Target, a DUF3240 domain-containing protein from a Gammaproteobacteria bacterium (possibly one domain of it): MNDTEALVTLNVPPDLEEQIVDWLLAREDGTGFTSFPVYGHSTSHAGLSPTEQVTGRQRRQQFQIQIRADNVNAFIDNVRQSFGAAGIHYWVLPLTLGGHLAAPT

Starting nanobody: QVQLQESGGGLVQAGGSLRLSCAASGTIYRILNMGWYRQAPGKEREFVATIFSSGVTYYADSVKGRFTISRDNAKNTVYLQMNSLKPEDTAVYYCAVIELSKYNPMYWGQGTQVTVSS

Modelled complex:
Amino acid sequence: MNDTEALVTLNVPPDLEEQIVDWLLAREDGTGFTSFPVYGHSTSHAGLSPTEQVTGRQRRQQFQIQIRADNVNAFIDNVRQSFGAAGIHYWVLPLTLGGHLAAPT
Amino acid sequence: QVQLQESGGGLVQAGGSLRLSCAASGTIYRILNMGWYRQAPGKEREFVATIFSSGVTYYADSVKGRFTISRDNAKNTVYLQMNSLKPEDTAVYYCAVIELSKYNPMYWGQGTQVTVSS
């Protein structure tokens, strides 16, 4: 899958949202991304605020970044170096197809 | 180019306190975060604490509740207040800065020795 793309998902603390956006925008490759708020649900209360312990859910910001599959390991290493202390969860999905639709010529 | 200068290390008895400082100088455009790492003899370098430009902080589990990271934006300086020091905190402490740019450059200080005697 050397010429294929992958979707990297980062699940981050909401107070780092601006830092992640700025970091992604500073990259050379013009990689596009989307983000949206989510709630994490866990049976463990470790790391939850008092309010989160009562509700049983944790507010997070989720980012989706489309990159070349052969760049995934380097990208994750860069995230680890810049944000590794932040408790970011990540996963990667291969993309079957992706592109930008243009008007017909 | 960023240059980092640590200070504040030394010898202290267990239970004591030290305050480390790290001043960043040179050509600095935008800092993503400033932080501290440490390396004990015969061990790999490990993360201690970081503070992002937003003010958000993170700590290694081994130092939570004992160490506090803070910064002075006007001086481009980060501090590490180390309380309730233990012999296992003995290490060379390195300041690190990550600049916000497309290559994520990471700059390191030369290190300052902290020795905690029992």

The site was largely helical, combining hydrophobic target residues (Leu16, Trp23, Phe83) with polar ones (Gln19, Asp22, Ser82), beside a loop carrying Ala85 and Ala86. All three nanobody CDRs contacted it. Residues are numbered sequentially along each chain. All structures and binding outcomes here were computed, not measured.

## F52I

The first variant replaced Phe52 in CDR2, which rested against target Leu16, Gln19 and Phe83. Predicted affinity fell sharply, and no reliable pose emerged. Branched isoleucine probably could not cover this patch as a flat ring did.

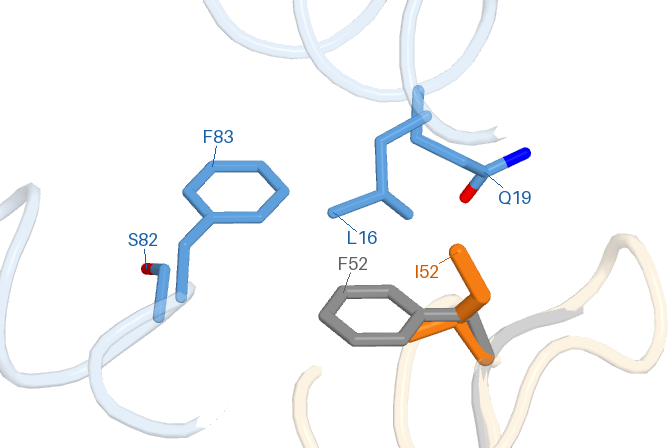
F52I overlaid on the earlier pose, with the old side chain gray, the new one orange, and target Leu16, Gln19, Ser82 and Phe83 blue. These views use one predicted model apiece and draw its polar contacts as dashes; the text counts only contacts that most of the models share.

## S53Y

Ser53 in CDR2 hydrogen-bonded to target Gln19. With tyrosine there, computed binding was essentially unchanged. The ring lay against Glu18 and Gln19 and hydrogen-bonded to Asp22, while binder Ser54 took over the Gln19 bond. Binder Asn104 lost its bond to Trp23, perhaps offsetting the gains. The mutation was not kept.

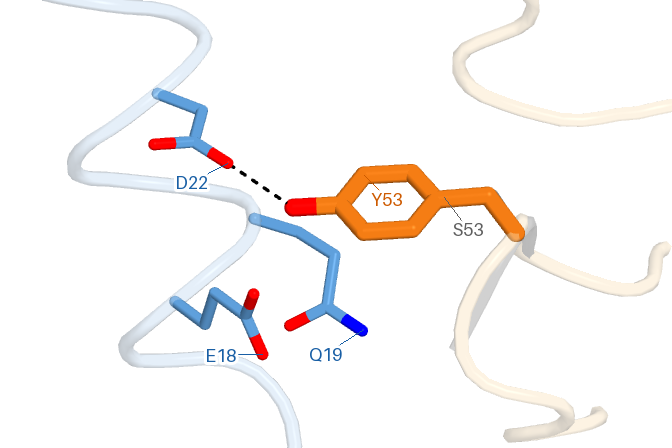
S53Y beside target Glu18, Gln19 and Asp22.

## F52H

Histidine replaced Phe52 over target Leu16, Gln19 and Phe83. By the model, this variant was far less likely to bind, and its placement was uncertain. Although aromatic, histidine may be too small and polar for this patch.

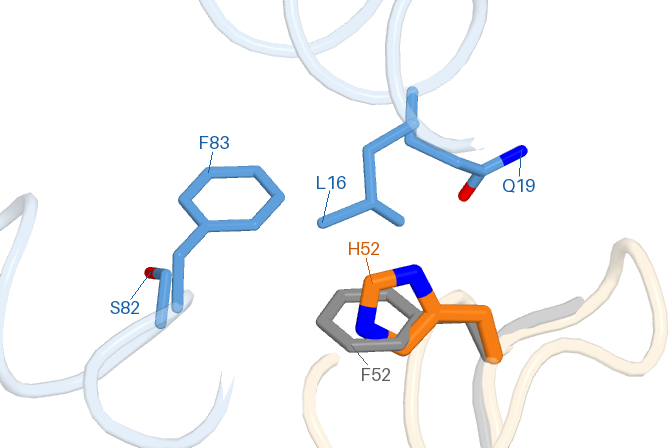
F52H overlaid on the earlier pose, near target Leu16, Gln19, Ser82 and Phe83.

## N104K

Asn104 in CDR3 touched and hydrogen-bonded to target Trp23. Lysine was predicted to be tolerated but was not adopted. It made no lasting target contact, suggesting that asparagine had contributed little.

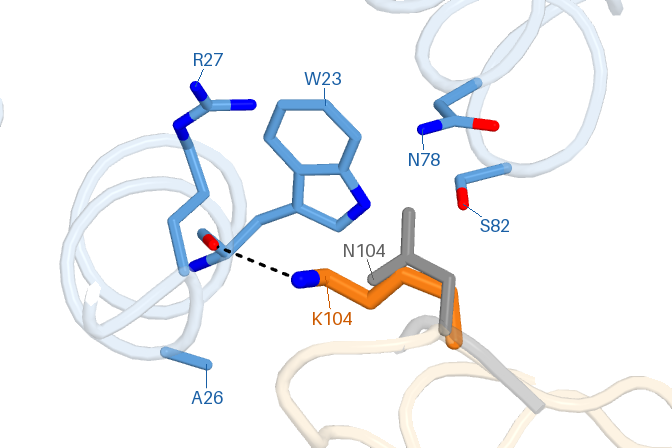
N104K near target Trp23, Ala26, Arg27, Asn78 and Ser82.

## S53P

This mutation put proline in place of Ser53, the hydrogen-bond partner of target Gln19. Computed binding went down, with no dependable pose. Proline lacks a hydroxyl and restricts the backbone, so it may have distorted CDR2.

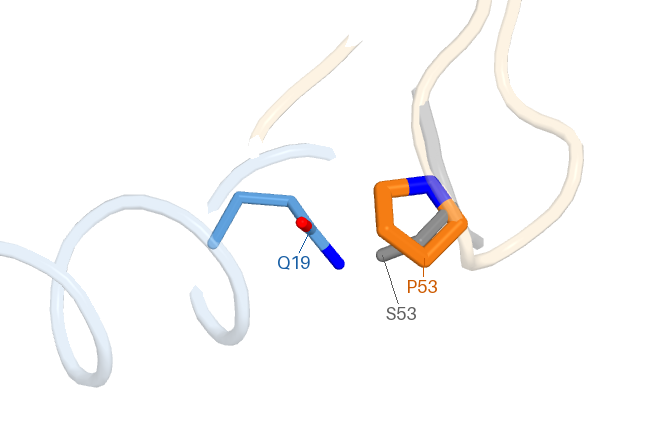
S53P beside target Gln19.

## V56A

Val56 in CDR2 sat against target Asp15 and Leu16. Shortening it to alanine was predicted to be damaging and left the complex poorly defined. The lost methyl groups probably helped bury Leu16.

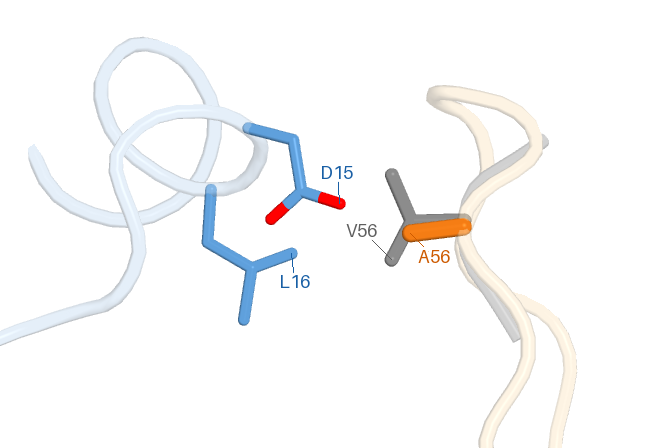
V56A beside target Asp15 and Leu16.

## K102N

Lys102 in CDR3 made a backbone-to-backbone hydrogen bond with target Ala26 and touched Arg27 and Glu28. Predicted affinity held steady with asparagine, which was not retained. It touched the same pair and bonded to the Glu28 backbone instead, so a positive charge seemed unnecessary here.

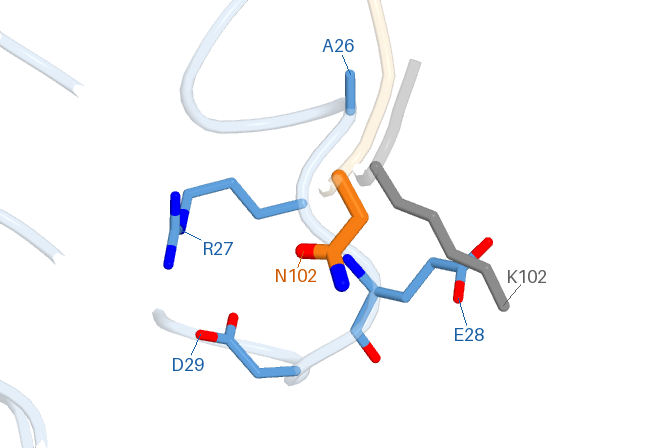
K102N near target Ala26, Arg27, Glu28 and Asp29.

## F52T, I98L and K102P

This variant altered Phe52 on the target's Leu16 patch, Ile98 in CDR3 against Gln81 and Ser82, and Lys102 beside Ala26 to Glu28. Computed binding dropped steeply, and the model settled on no clear pose. Losing the ring at 52 could have sufficed, but the mutations' effects were not separable.

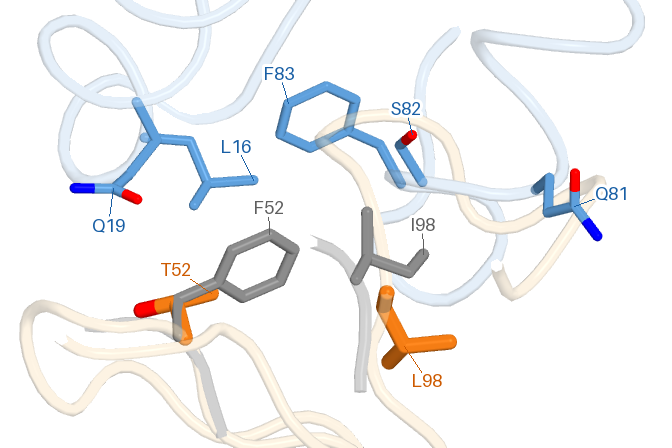
F52T and I98L overlaid on the earlier pose, near target Leu16, Gln19, Gln81, Ser82 and Phe83.

## N104W

Tryptophan replaced Asn104, whose only target partner was Trp23. Predicted affinity rose, making this the best design so far. Trp104 hydrogen-bonded to the Trp23 backbone and lay against Trp23, Arg27 and Asn78. Its broad ring probably buried surface that neither asparagine nor lysine covered. Elsewhere in the binder, the Gln19 bond passed from Ser53 to Ser54, and Leu100 lost contact with target Ala26.

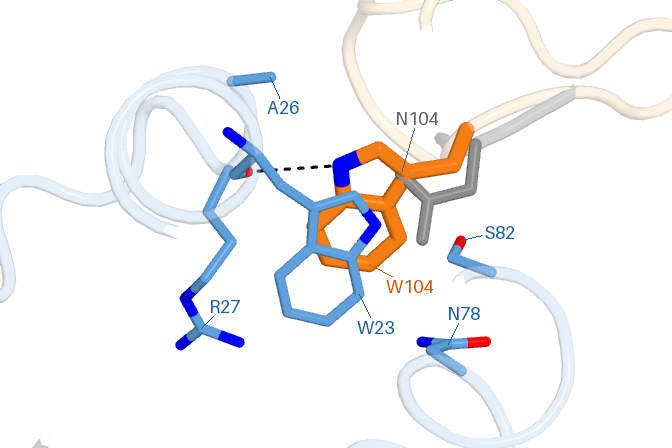
N104W near target Trp23, Ala26, Arg27, Asn78 and Ser82.

## I98Y

In the Trp104 design, Ile98 rested on target Ser82. Tyrosine there was predicted to be severely damaging and yielded no trustworthy pose. The larger side chain may not have fitted against the target helix.

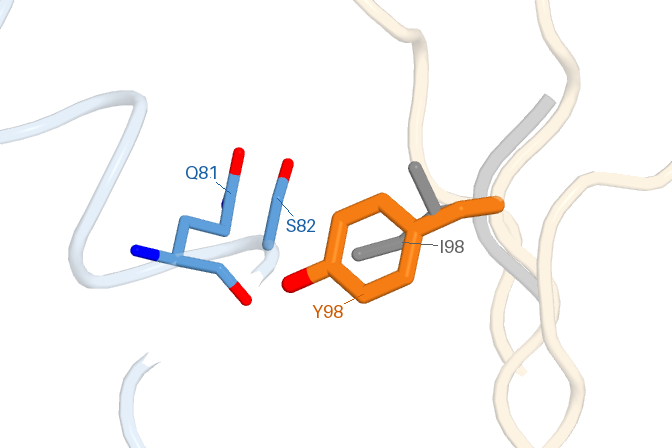
I98Y overlaid on the earlier pose, beside target Gln81 and Ser82.

## F52L, Y58M and L100F

The mutated residues were Phe52 (on target Leu16, Gln19 and Phe83), Tyr58 in CDR2 (on Leu16, Ala85 and Ala86) and Leu100 in CDR3 (on Asp22 and Trp23). The model rated binding much less likely and could not place the nanobody reliably. Removing both rings around Leu16 was a plausible cause, though no mutation was isolated.

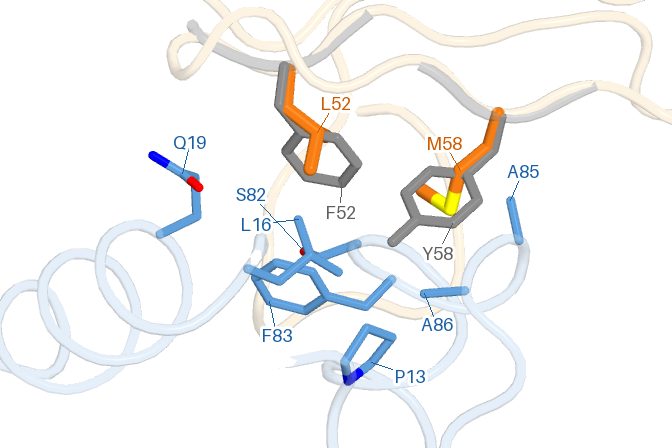
Y58M and F52L overlaid on the earlier pose, near target Pro13, Leu16, Gln19, Ser82, Phe83, Ala85 and Ala86.

## L32S, N33P and Y58F

In CDR1, Leu32 touched target Gln19 and Phe83, and Asn33 hydrogen-bonded to the Ser82 backbone; Tyr58 covered Leu16, Ala85 and Ala86. Mutating them together caused a large fall in predicted affinity and left the pose unresolved. Lost hydrophobic bulk, a proline-constrained loop or the missing hydroxyl could each have contributed.

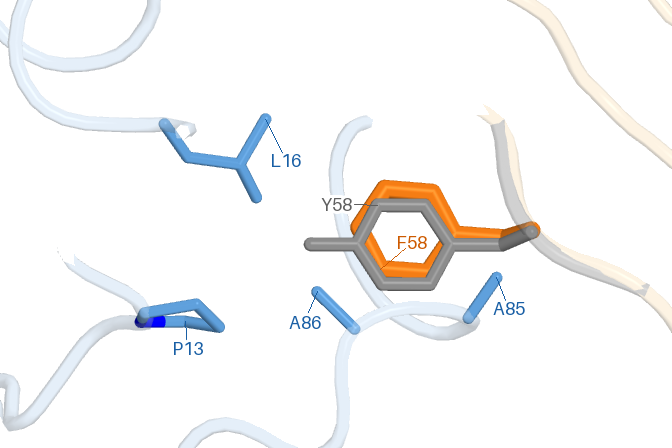
Y58F overlaid on the earlier pose, near target Pro13, Leu16, Ala85 and Ala86.

## S53Y with Trp104

Ser53, which now only grazed target Gln19, was again changed to tyrosine. The mutation was predicted to be advantageous and was carried forward. Tyr53 lay along Glu18 and Gln19, hydrogen-bonding to Asp22 and the Glu18 backbone. Its neutral result earlier suggested that context mattered: this time serine had no bond to give up, and no contacts were lost elsewhere.

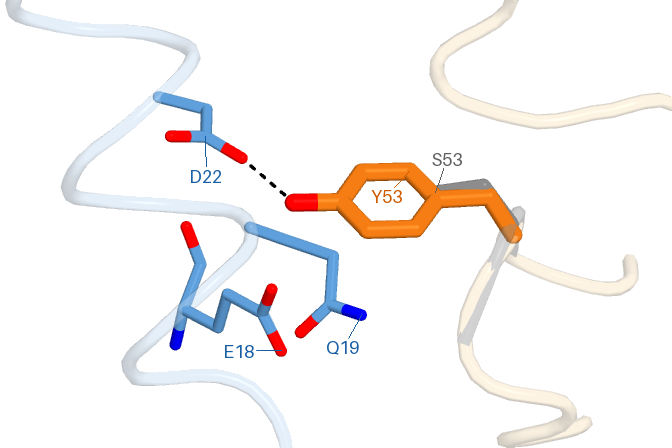
S53Y beside target Glu18, Gln19 and Asp22.

## M106F

Met106 in CDR3 leaned on target Gln81. With phenylalanine, computed binding went down markedly and no convincing pose remained. A rigid ring may have crowded a space that flexible methionine fitted, although this modest contact hardly explained so large a loss.

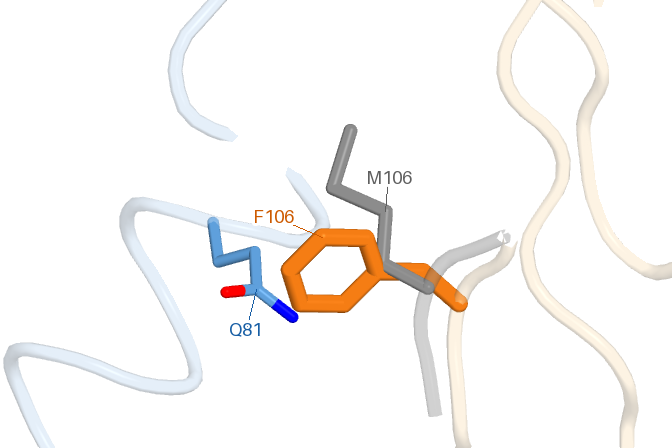
M106F beside target Gln81.

## M34E, F52Y and K102R

Met34 in CDR1 had no persistent target contact, Phe52 covered target Leu16, Gln19 and Phe83, and Lys102 now only brushed Ala26 to Glu28. The combined variant was more likely to bind, by the model, and became the best design so far. Tyr52 preserved the ring's contacts and gained a hydrogen bond to the Ser82 backbone, while binder Asn33 lost its own. Glu34 made no stable target contact, and Arg102 stayed peripheral. The contacts pointed to Tyr52, but its contribution was not tested alone.

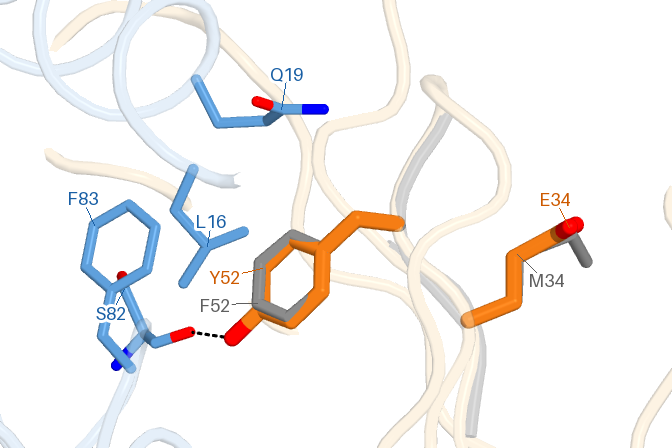
F52Y and M34E, with target Leu16, Gln19, Ser82 and Phe83.

## Y53K

Lysine replaced Tyr53, which lay on target Glu18 and Gln19 and bonded to Asp22 and the Glu18 backbone. Predicted affinity fell. Despite the nearby acids, Lys53 formed no lasting contact, and binder Leu32 lost touch with Gln19. Charge apparently could not substitute for the ring and hydroxyl.

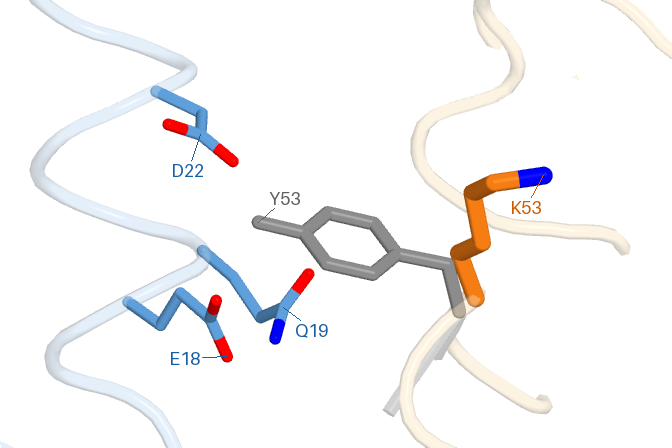
Y53K beside target Glu18, Gln19 and Asp22.

## Final design

The best design overall carried M34E, F52Y, S53Y, K102R and N104W. Its predicted binding was far better than that of the starting nanobody, and its interface was modelled with confidence.

Final sequence: QVQLQESGGGLVQAGGSLRLSCAASGTIYRILNEGWYRQAPGKEREFVATIYYSGVTYYADSVKGRFTISRDNAKNTVYLQMNSLKPEDTAVYYCAVIELSRYWPMYWGQGTQVTVSS

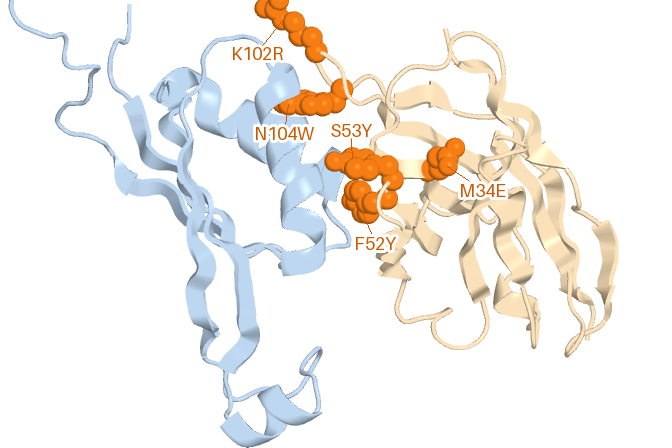
The final complex, with the target pale blue, the binder pale orange and the mutated side chains as orange spheres.

The predictions favored aromatic side chains at three binder positions: tyrosine or phenylalanine at 52 over target Leu16, Gln19 and Phe83; tryptophan at 104 against Trp23, Arg27 and Asn78; and, with Trp104 present, tyrosine at 53 reaching Glu18 and Asp22. They also supported keeping Val56, Ile98 and Met106. Leu32, Tyr58 and Leu100 added packing but were changed only in combinations, while the Arg30 salt bridge to target Asp22 and the Phe47 contact with Ala85 persisted untested. Position 102 appeared to accept different polar residues.

The predictions disfavored smaller or non-aromatic residues at 52, proline or lysine at 53, alanine at 56, and bulky rings at 98 and 106, where the binder met target Gln81 and Ser82.